Q: What surface does the binder cover on this target, a DUF883 domain-containing protein from Pseudomonadota?

The target sequence is: MQDQQLKQRIATLEQAADDAKRACQNAGQVAQDLKECVTNLHSQASAAKHATEGQQSATQDSLRQDLLQLEETADRAMQACRSAGNVDPRLQQAIQRAHAEASSLKKELMQAA

The starting 76-residue minibinder is: SEIARRIAELKARKKEILAELQRLFSELYRLEASGEGSSAEIARIQAEIRRLNAEQFDAMSEASRLRNELARLQAQ

This is the structural model for those sequences.
Amino acid sequence: MQDQQLKQRIATLEQAADDAKRACQNAGQVAQDLKECVTNLHSQASAAKHATEGQQSATQDSLRQDLLQLEETADRAMQACRSAGNVDPRLQQAIQRAHAEASSLKKELMQAA
Amino acid sequence: SEIARRIAELKARKKEILAELQRLFSELYRLEASGEGSSAEIARIQAEIRRLNAEQFDAMSEASRLRNELARLQAQ
């Protein structure tokens, strides 16, 4: 995968995580576990995006590790949605989108290894 | 109980990690906006953010596991 394509895909992932954070803030009452997962997801996505913007050529190994962590965190957030019940659909959809982007990128980078 | 005490310790640690992450992201933004940060300084801060993000994930995971265990024991 080309570095510019990877950068754009990670930016898309970060946007999904940011959408989840905003949906969490707008929803008012959100279960603490779900709020923590969304905060952690956004922090991880922001760190990954920043790493692609300020670096010469991002190492694929470090980005692969970032994506592994992001997929796990998004999965945890999805579990927290199920446990909380009655979750704002916008929040749930943003989490699902972040998970799908992380999973897809992870698979592509694992194949390139 | 030991499980409850461990959950409280994890809660405190998660709070500490969040505060440090806020400080590190603020510093990262400042260095990049000012142009003052060397590549090495920025890489060091990025590595620490990654480390703390992973620790936060682990703390959340362990707290969840312990809460489930506590609930299971209390239902017996």
């Amino acid at each position: 995968m080309q570095d510019q394509q990877l950068k754009q895909r990670i930016a898309t992932l970060e946007q999904a995580a940011d959408d989840a954070k905003r949906a969490c803030q707008n929803a008012g009452q959100v279960a603490q576990d779900l709020k923590e997962c969304v905060t952690n997801l956004h922090s991880q996505a922001s760190a990954a995006k920043h790493a692609t913007e300020g670096q010469q050529s991002a190492t694929q190994d470090s980005l692969r590790q970032d994506l592994l962590q992001l997929e796990e965190t998004a999965d945890r957030a999805m579990q927290a949605c199920r446990s909380a019940g009655n979750v704002d659909p916008r929040l749930q959809q943003a989490i699902q989108r972040a998970h799908a982007e992380a999973s897809s990128l992870k698979k592509e980078l694992m194949q390139a290894a | 109980s030991e499980i409850a005490r461990r959950i409280a310790e994890l809660k405190a640690r998660k709070k500490e990690i969040l505060a440090e992450l806020q400080r590190l992201f603020s510093e990262l933004y400042r260095l990049e906006a000012s142009g003052e940060g060397s590549s090495a300084e920025i890489a060091r801060i990025q590595a620490e953010i990654r480390r703390l993000n992973a620790e936060q994930f682990d703390a959340m995971s362990e707290a969840s596991r312990l809460r489930n265990e506590l609930a299971r024991l209390q239902a017996q």

A: It covers a mostly helical surface, where small and polar residues such as N40, S43 and A47 are joined by H50 and the charged E36, D66 and R76. Both of the binder's helices lie against it. All structures and outcomes here are computed predictions, plausible but never measured.

Q: Each trial alters the best design so far, the template. Could trial 1, R to P at position 50 with Q to L at position 56, boost binding?

A: No, predicted binding falls sharply. In the template, binder R50 forms a salt bridge with target D66, and binder Q56 rests on target N40. The variant has no reliable placement. Proline may disrupt the second helix, but neither swap is isolated.

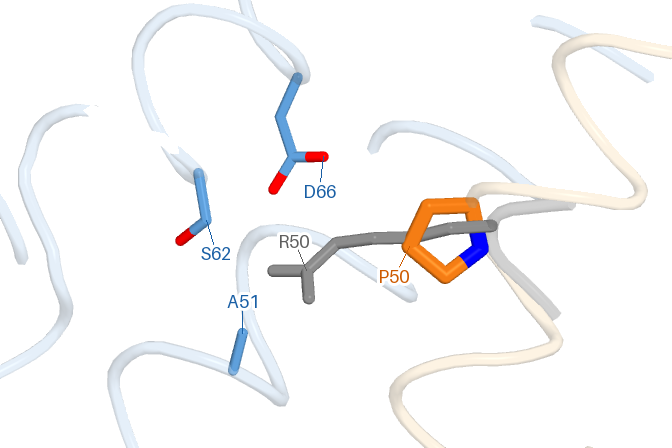
R to P at position 50, overlaid on the template's pose, with the old side chain gray, the new one orange, and target A51, S62 and D66 blue. Dashes in these pictures mark polar contacts in a single prediction; some don't hold up in repeat predictions, and the text doesn't count them.

Q: Judge trial 2, L to N at position 18 with N to T at position 53: does binding drop?

A: Yes, it is predicted to drop steeply, leaving the pose uncertain. Binder L18 only grazes target T39, whereas binder N53 hydrogen-bonds to target N40 and S43 and packs against S43 and Q44. That makes position 53 the likelier cause.

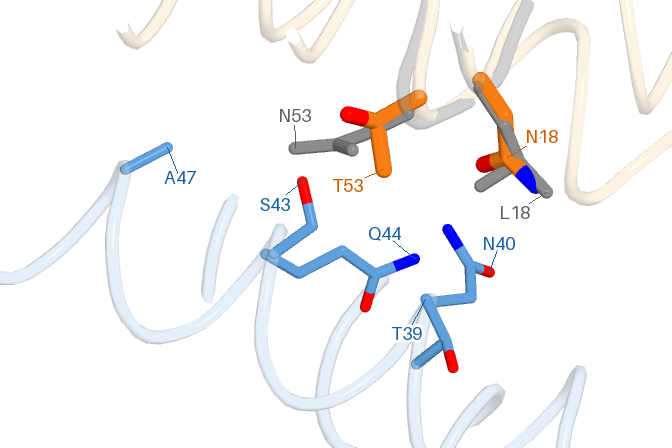
L to N at position 18 and N to T at position 53, overlaid on the template's pose near target T39, N40 and S43.

Q: Following trial 3, M to N at position 60 with R to H at position 67, how does the binder compare?

A: It is expected to bind far worse, with no dependable pose. Binder M60 lies against target E36, C37 and N40, while binder R67 has no lasting contact. A short, polar asparagine probably cannot replace that packing, though either swap could contribute.

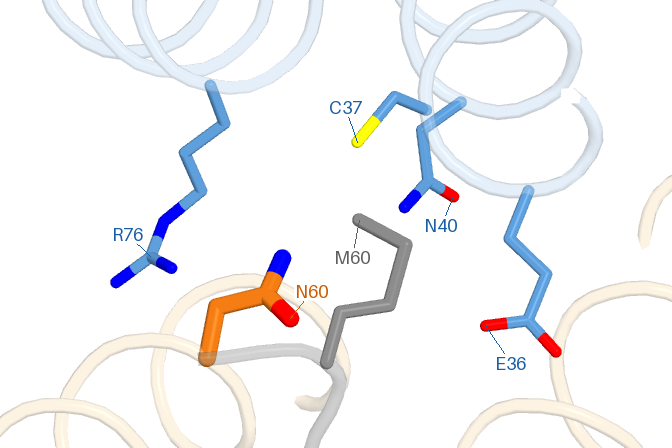
M to N at position 60, near target E36, C37, N40 and R76.

Q: Could trial 4, E to T at position 32, strengthen binding?

A: No, modelled binding weakens greatly, and the placement becomes unclear. Binder E32 hydrogen-bonds to target H50, which threonine is probably too short to reach.

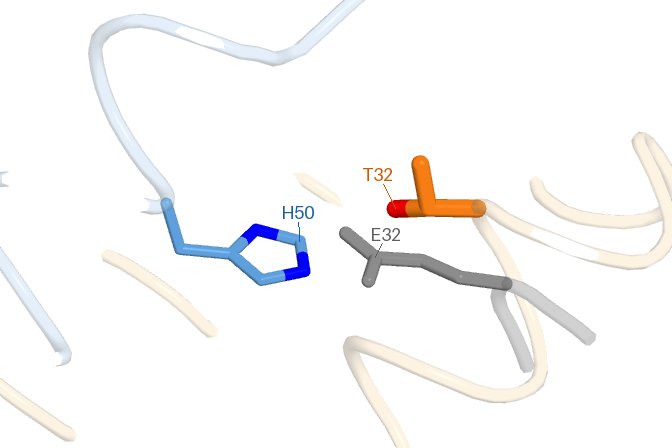
E to T at position 32, near target H50.

Q: Judge trial 5, N to F at position 53: does binding drop?

A: Yes, predicted binding plunges, and no clear pose emerges. Phenylalanine lacks asparagine's hydrogen-bonding amide, and its ring may crowd target S43 and Q44.

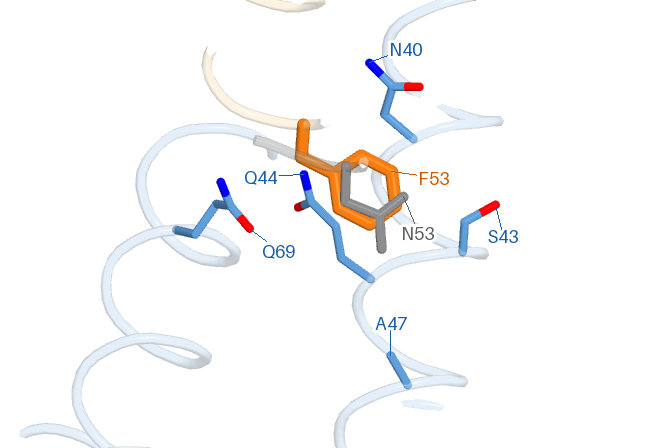
N to F at position 53, near target N40, S43 and Q44.

Q: Following trial 6, L to I at position 21, how does binding compare?

A: It is predicted to be far better, and this variant becomes the template. Both side chains merely brush target S43, so the contacts do not explain the gain.

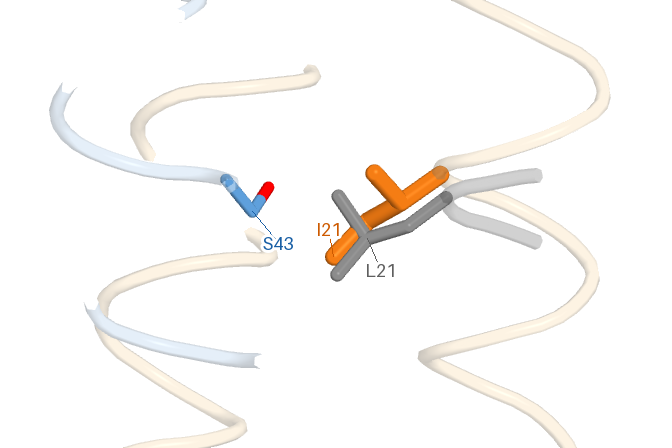
L to I at position 21, near target S43.

Q: Could trial 7, M to I at position 60, boost binding?

A: Yes, predicted binding improves, and the swap is kept. Binder I60 still packs against target E36 and N40, but trades C37 for R76. A branched, less flexible hydrophobic side chain may fit better along the carbon portions of these residues.

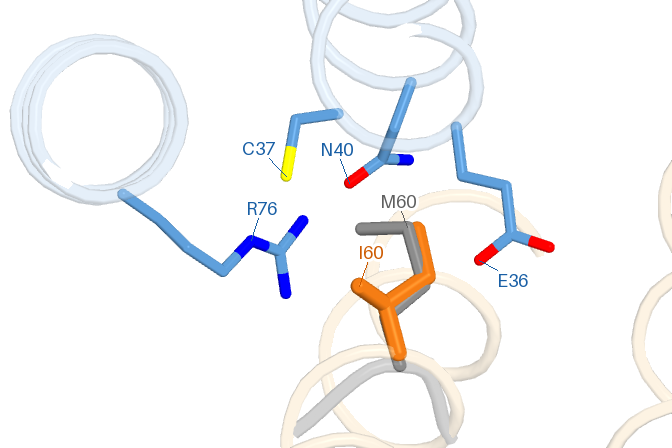
M to I at position 60, near target E36, C37, N40 and R76.

Q: Judge trial 8, F to H at position 57: does binding drop?

A: Yes, it drops in the prediction. Binder F57 lies against target E72, T73 and R76, with a backbone hydrogen bond to R76. Histidine picks up target Q69 but loses R76, and binder I60 shifts from target R76 to C37. The larger, less polar ring seems to cover this patch better.

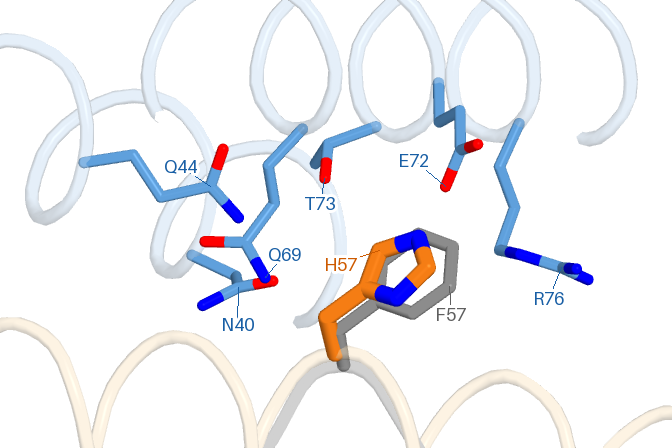
F to H at position 57, near target Q69, E72, T73 and R76.

Q: Following trial 9, K to N at position 14 with L to Y at position 18, how does the binder compare?

A: It is expected to bind worse. Binder K14's salt bridge with target E36 disappears. Binder Y18 now packs against target T39, and binder Q56 gains a hydrogen bond to target N40, but these apparently do not make up for the lost charge pair.

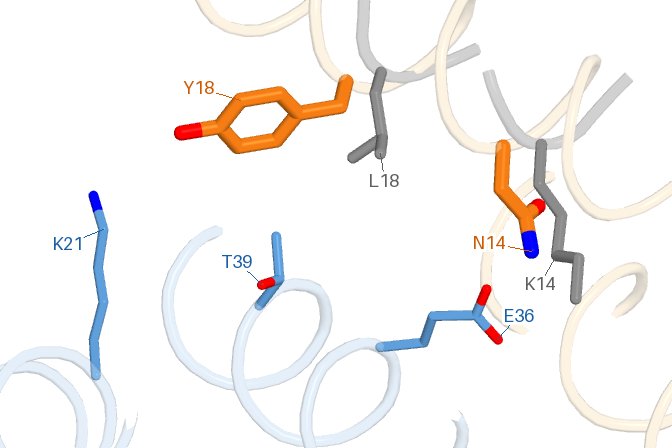
K to N at position 14 and L to Y at position 18, near target K21, E36 and T39.

Q: Could trial 10, Q to L at position 46 with R to K at position 67, improve binding?

A: Yes, modelled binding improves, and both swaps enter the template. Binder Q46 touches and hydrogen-bonds to target H50; leucine gives up that bond but spreads across target A47, H50 and A51. Either residue at binder position 67 forms a salt bridge with target D33, while binder I60 loses target R76. Leucine plausibly suits the alanines' methyl groups, though its effect is not isolated.

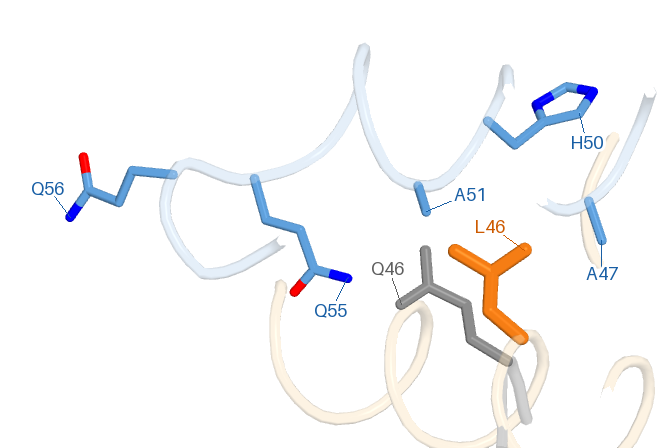
Q to L at position 46, near target A47, H50 and A51.

Q: Judge trial 11, F to N at position 25: does binding drop?

A: Yes, it is predicted to drop heavily, with no trustworthy pose. Binder F25 covers target S43, S46 and A47. Such small residues probably leave room for a broad ring, a space asparagine cannot fill.

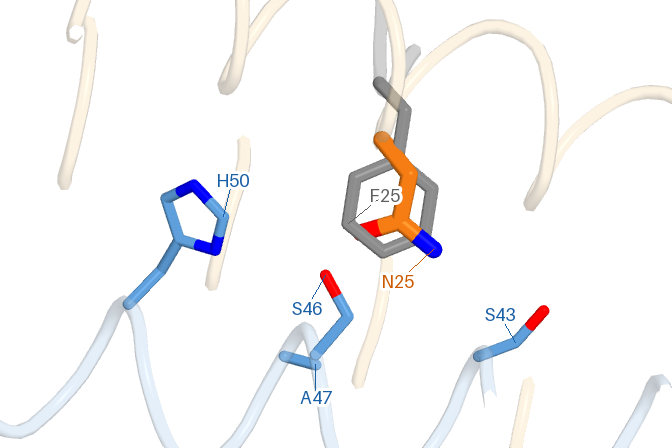
F to N at position 25, near target S43, S46, A47 and H50.

Q: Following trial 12, L to N at position 18 with K to L at position 67, how does the binder compare?

A: It is expected to bind comparably, so the template stays. Binder position 18 still skims target T39, and position 67 loses its salt bridge with target D33. Unless the effects cancel, neither matters much, which also points toward position 53 in trial 2.

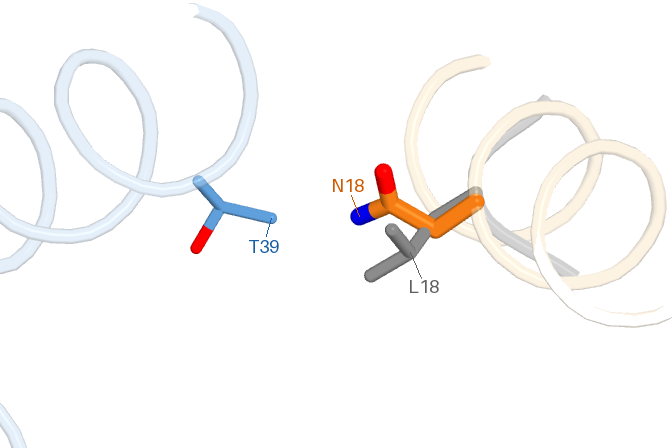
L to N at position 18, near target T39.

Q: Could trial 13, N to Q at position 53, boost binding?

A: No, predicted binding is much weaker, and the pose is unresolved. Glutamine offers the same amide one carbon farther out, so the hydrogen bonding around target N40 and S43 seems to require asparagine's exact reach.

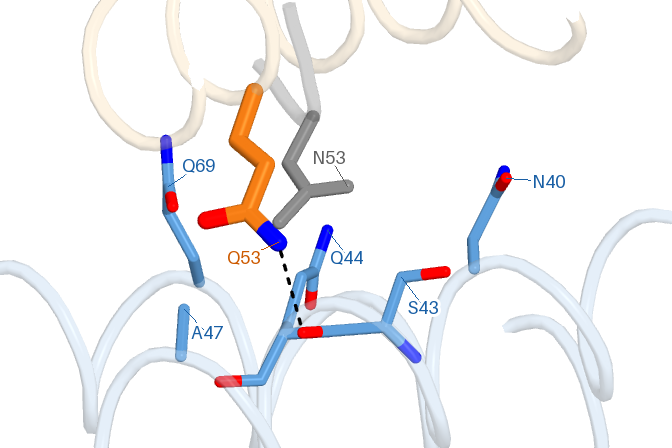
N to Q at position 53, near target N40, S43 and Q44.

Q: Judge trial 14, R to L at position 50 with K to H at position 67: does binding drop?

A: Yes, computed binding drops sharply. Binder L50 touches target A47 and D66 but cannot form the salt bridge, and binder H67 loses hold of target D33. Since trial 12 tolerates losing the D33 bridge, the missing charge at binder position 50 is the likelier cause.

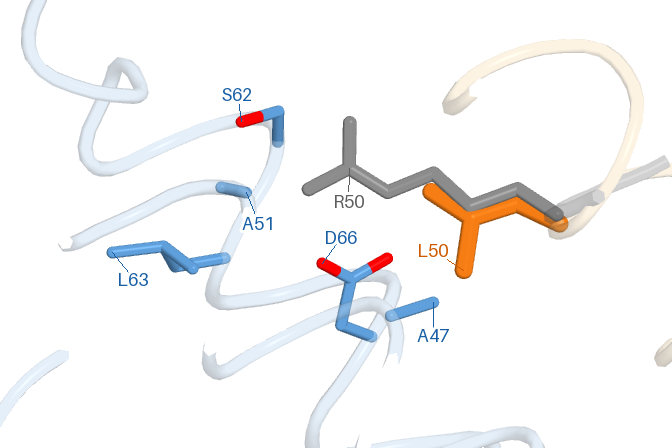
R to L at position 50, near target A47 and D66.

Q: Following trial 15, L to Q at position 18 with F to A at position 25, how does the binder compare?

A: It is predicted to bind far worse and cannot be placed reliably. Alanine removes the ring that covers target S43, S46 and A47. Given trials 11 and 12, that probably matters more than the swap at position 18.

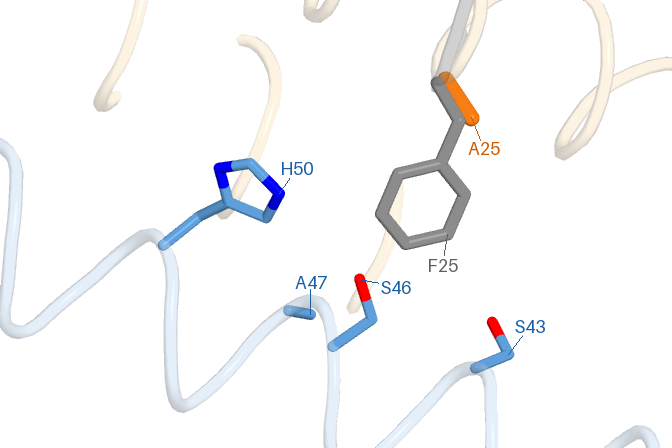
F to A at position 25, overlaid on the template's pose near target S43, S46 and A47.

Q: Could trial 16, L to K at position 46, strengthen binding?

A: No, modelled binding falls greatly, without a settled pose. Lysine likely puts a poorly accommodated charge where leucine nestles against target A47, H50 and A51.

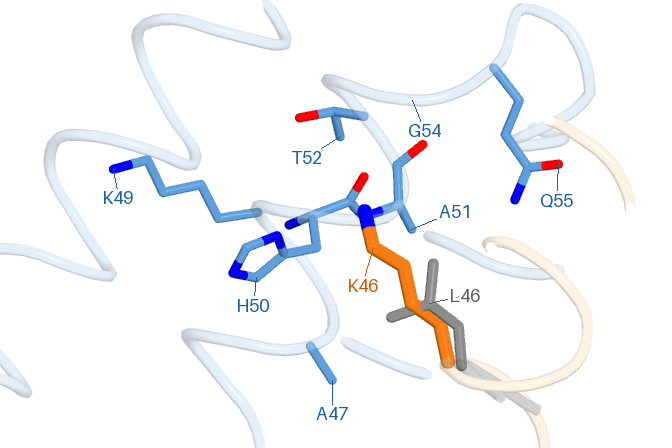
L to K at position 46, overlaid on the template's pose near target A47, K49, H50 and A51.

Q: Judge trial 17, R to K at position 50: does binding drop?

A: No, predicted binding holds steady, and the template keeps arginine. Lysine preserves the salt bridge with target D66 and adds contact with A47, while binder F57 loses target Q69. Positive charge appears to be what counts here.

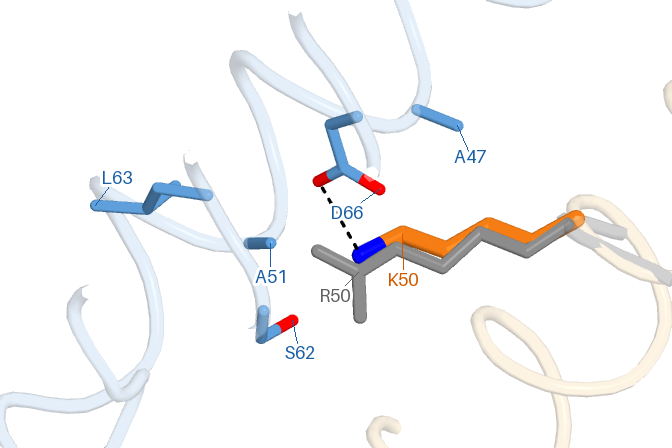
R to K at position 50, near target A47 and D66.

Q: Following trial 18, S to D at position 61, how does the binder compare?

A: It is expected to bind far worse. Binder S61 hydrogen-bonds to target R76, while aspartate packs against it and forms a salt bridge. These contacts do not explain the loss, though stripping water from a carboxylate can cost more than a charge pair returns.

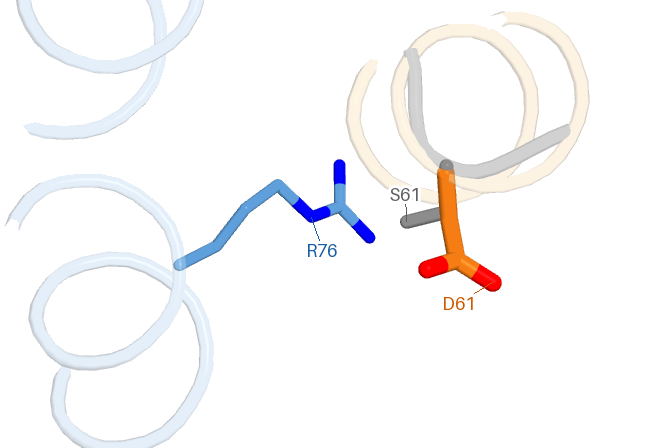
S to D at position 61, near target R76.

Q: Which design is best overall?

A: The one combining L to I at position 21, Q to L at position 46, M to I at position 60 and R to K at position 67. It is predicted to bind far better than the start, with a confidently modelled interface.

Its sequence is: SEIARRIAELKARKKEILAEIQRLFSELYRLEASGEGSSAEIARILAEIRRLNAEQFDAISEASRLKNELARLQAQ

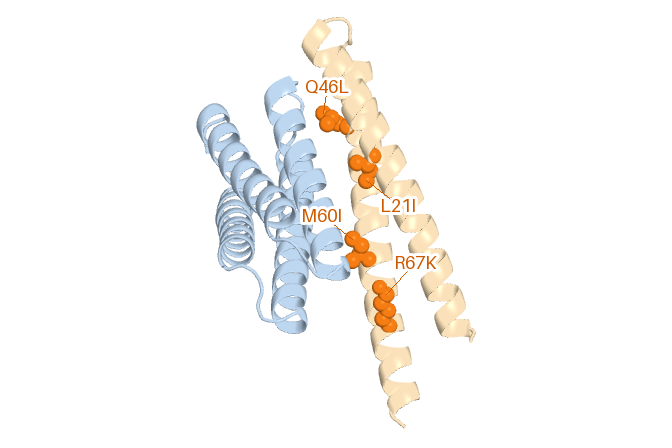
The whole final complex, with the target pale blue, the binder pale orange, and side chains that differ from the start as orange spheres.

Q: What does this target want from a binder?

A: On the binder's first helix, the predictions favor F25's ring over the small target residues S43, S46 and A47, E32 reaching target H50, isoleucine at position 21 and probably K14 opposite target E36.

On the second helix, they favor asparagine specifically at position 53, a positive charge at position 50 for target D66, and serine over aspartate at position 61. Binder L46, F57 and I60 supply hydrophobic packing, while positions 18 and 67 appear more forgiving.

They argue against making the packing residues polar, shortening binder E32, replacing binder N53, or assuming that an added salt bridge must help.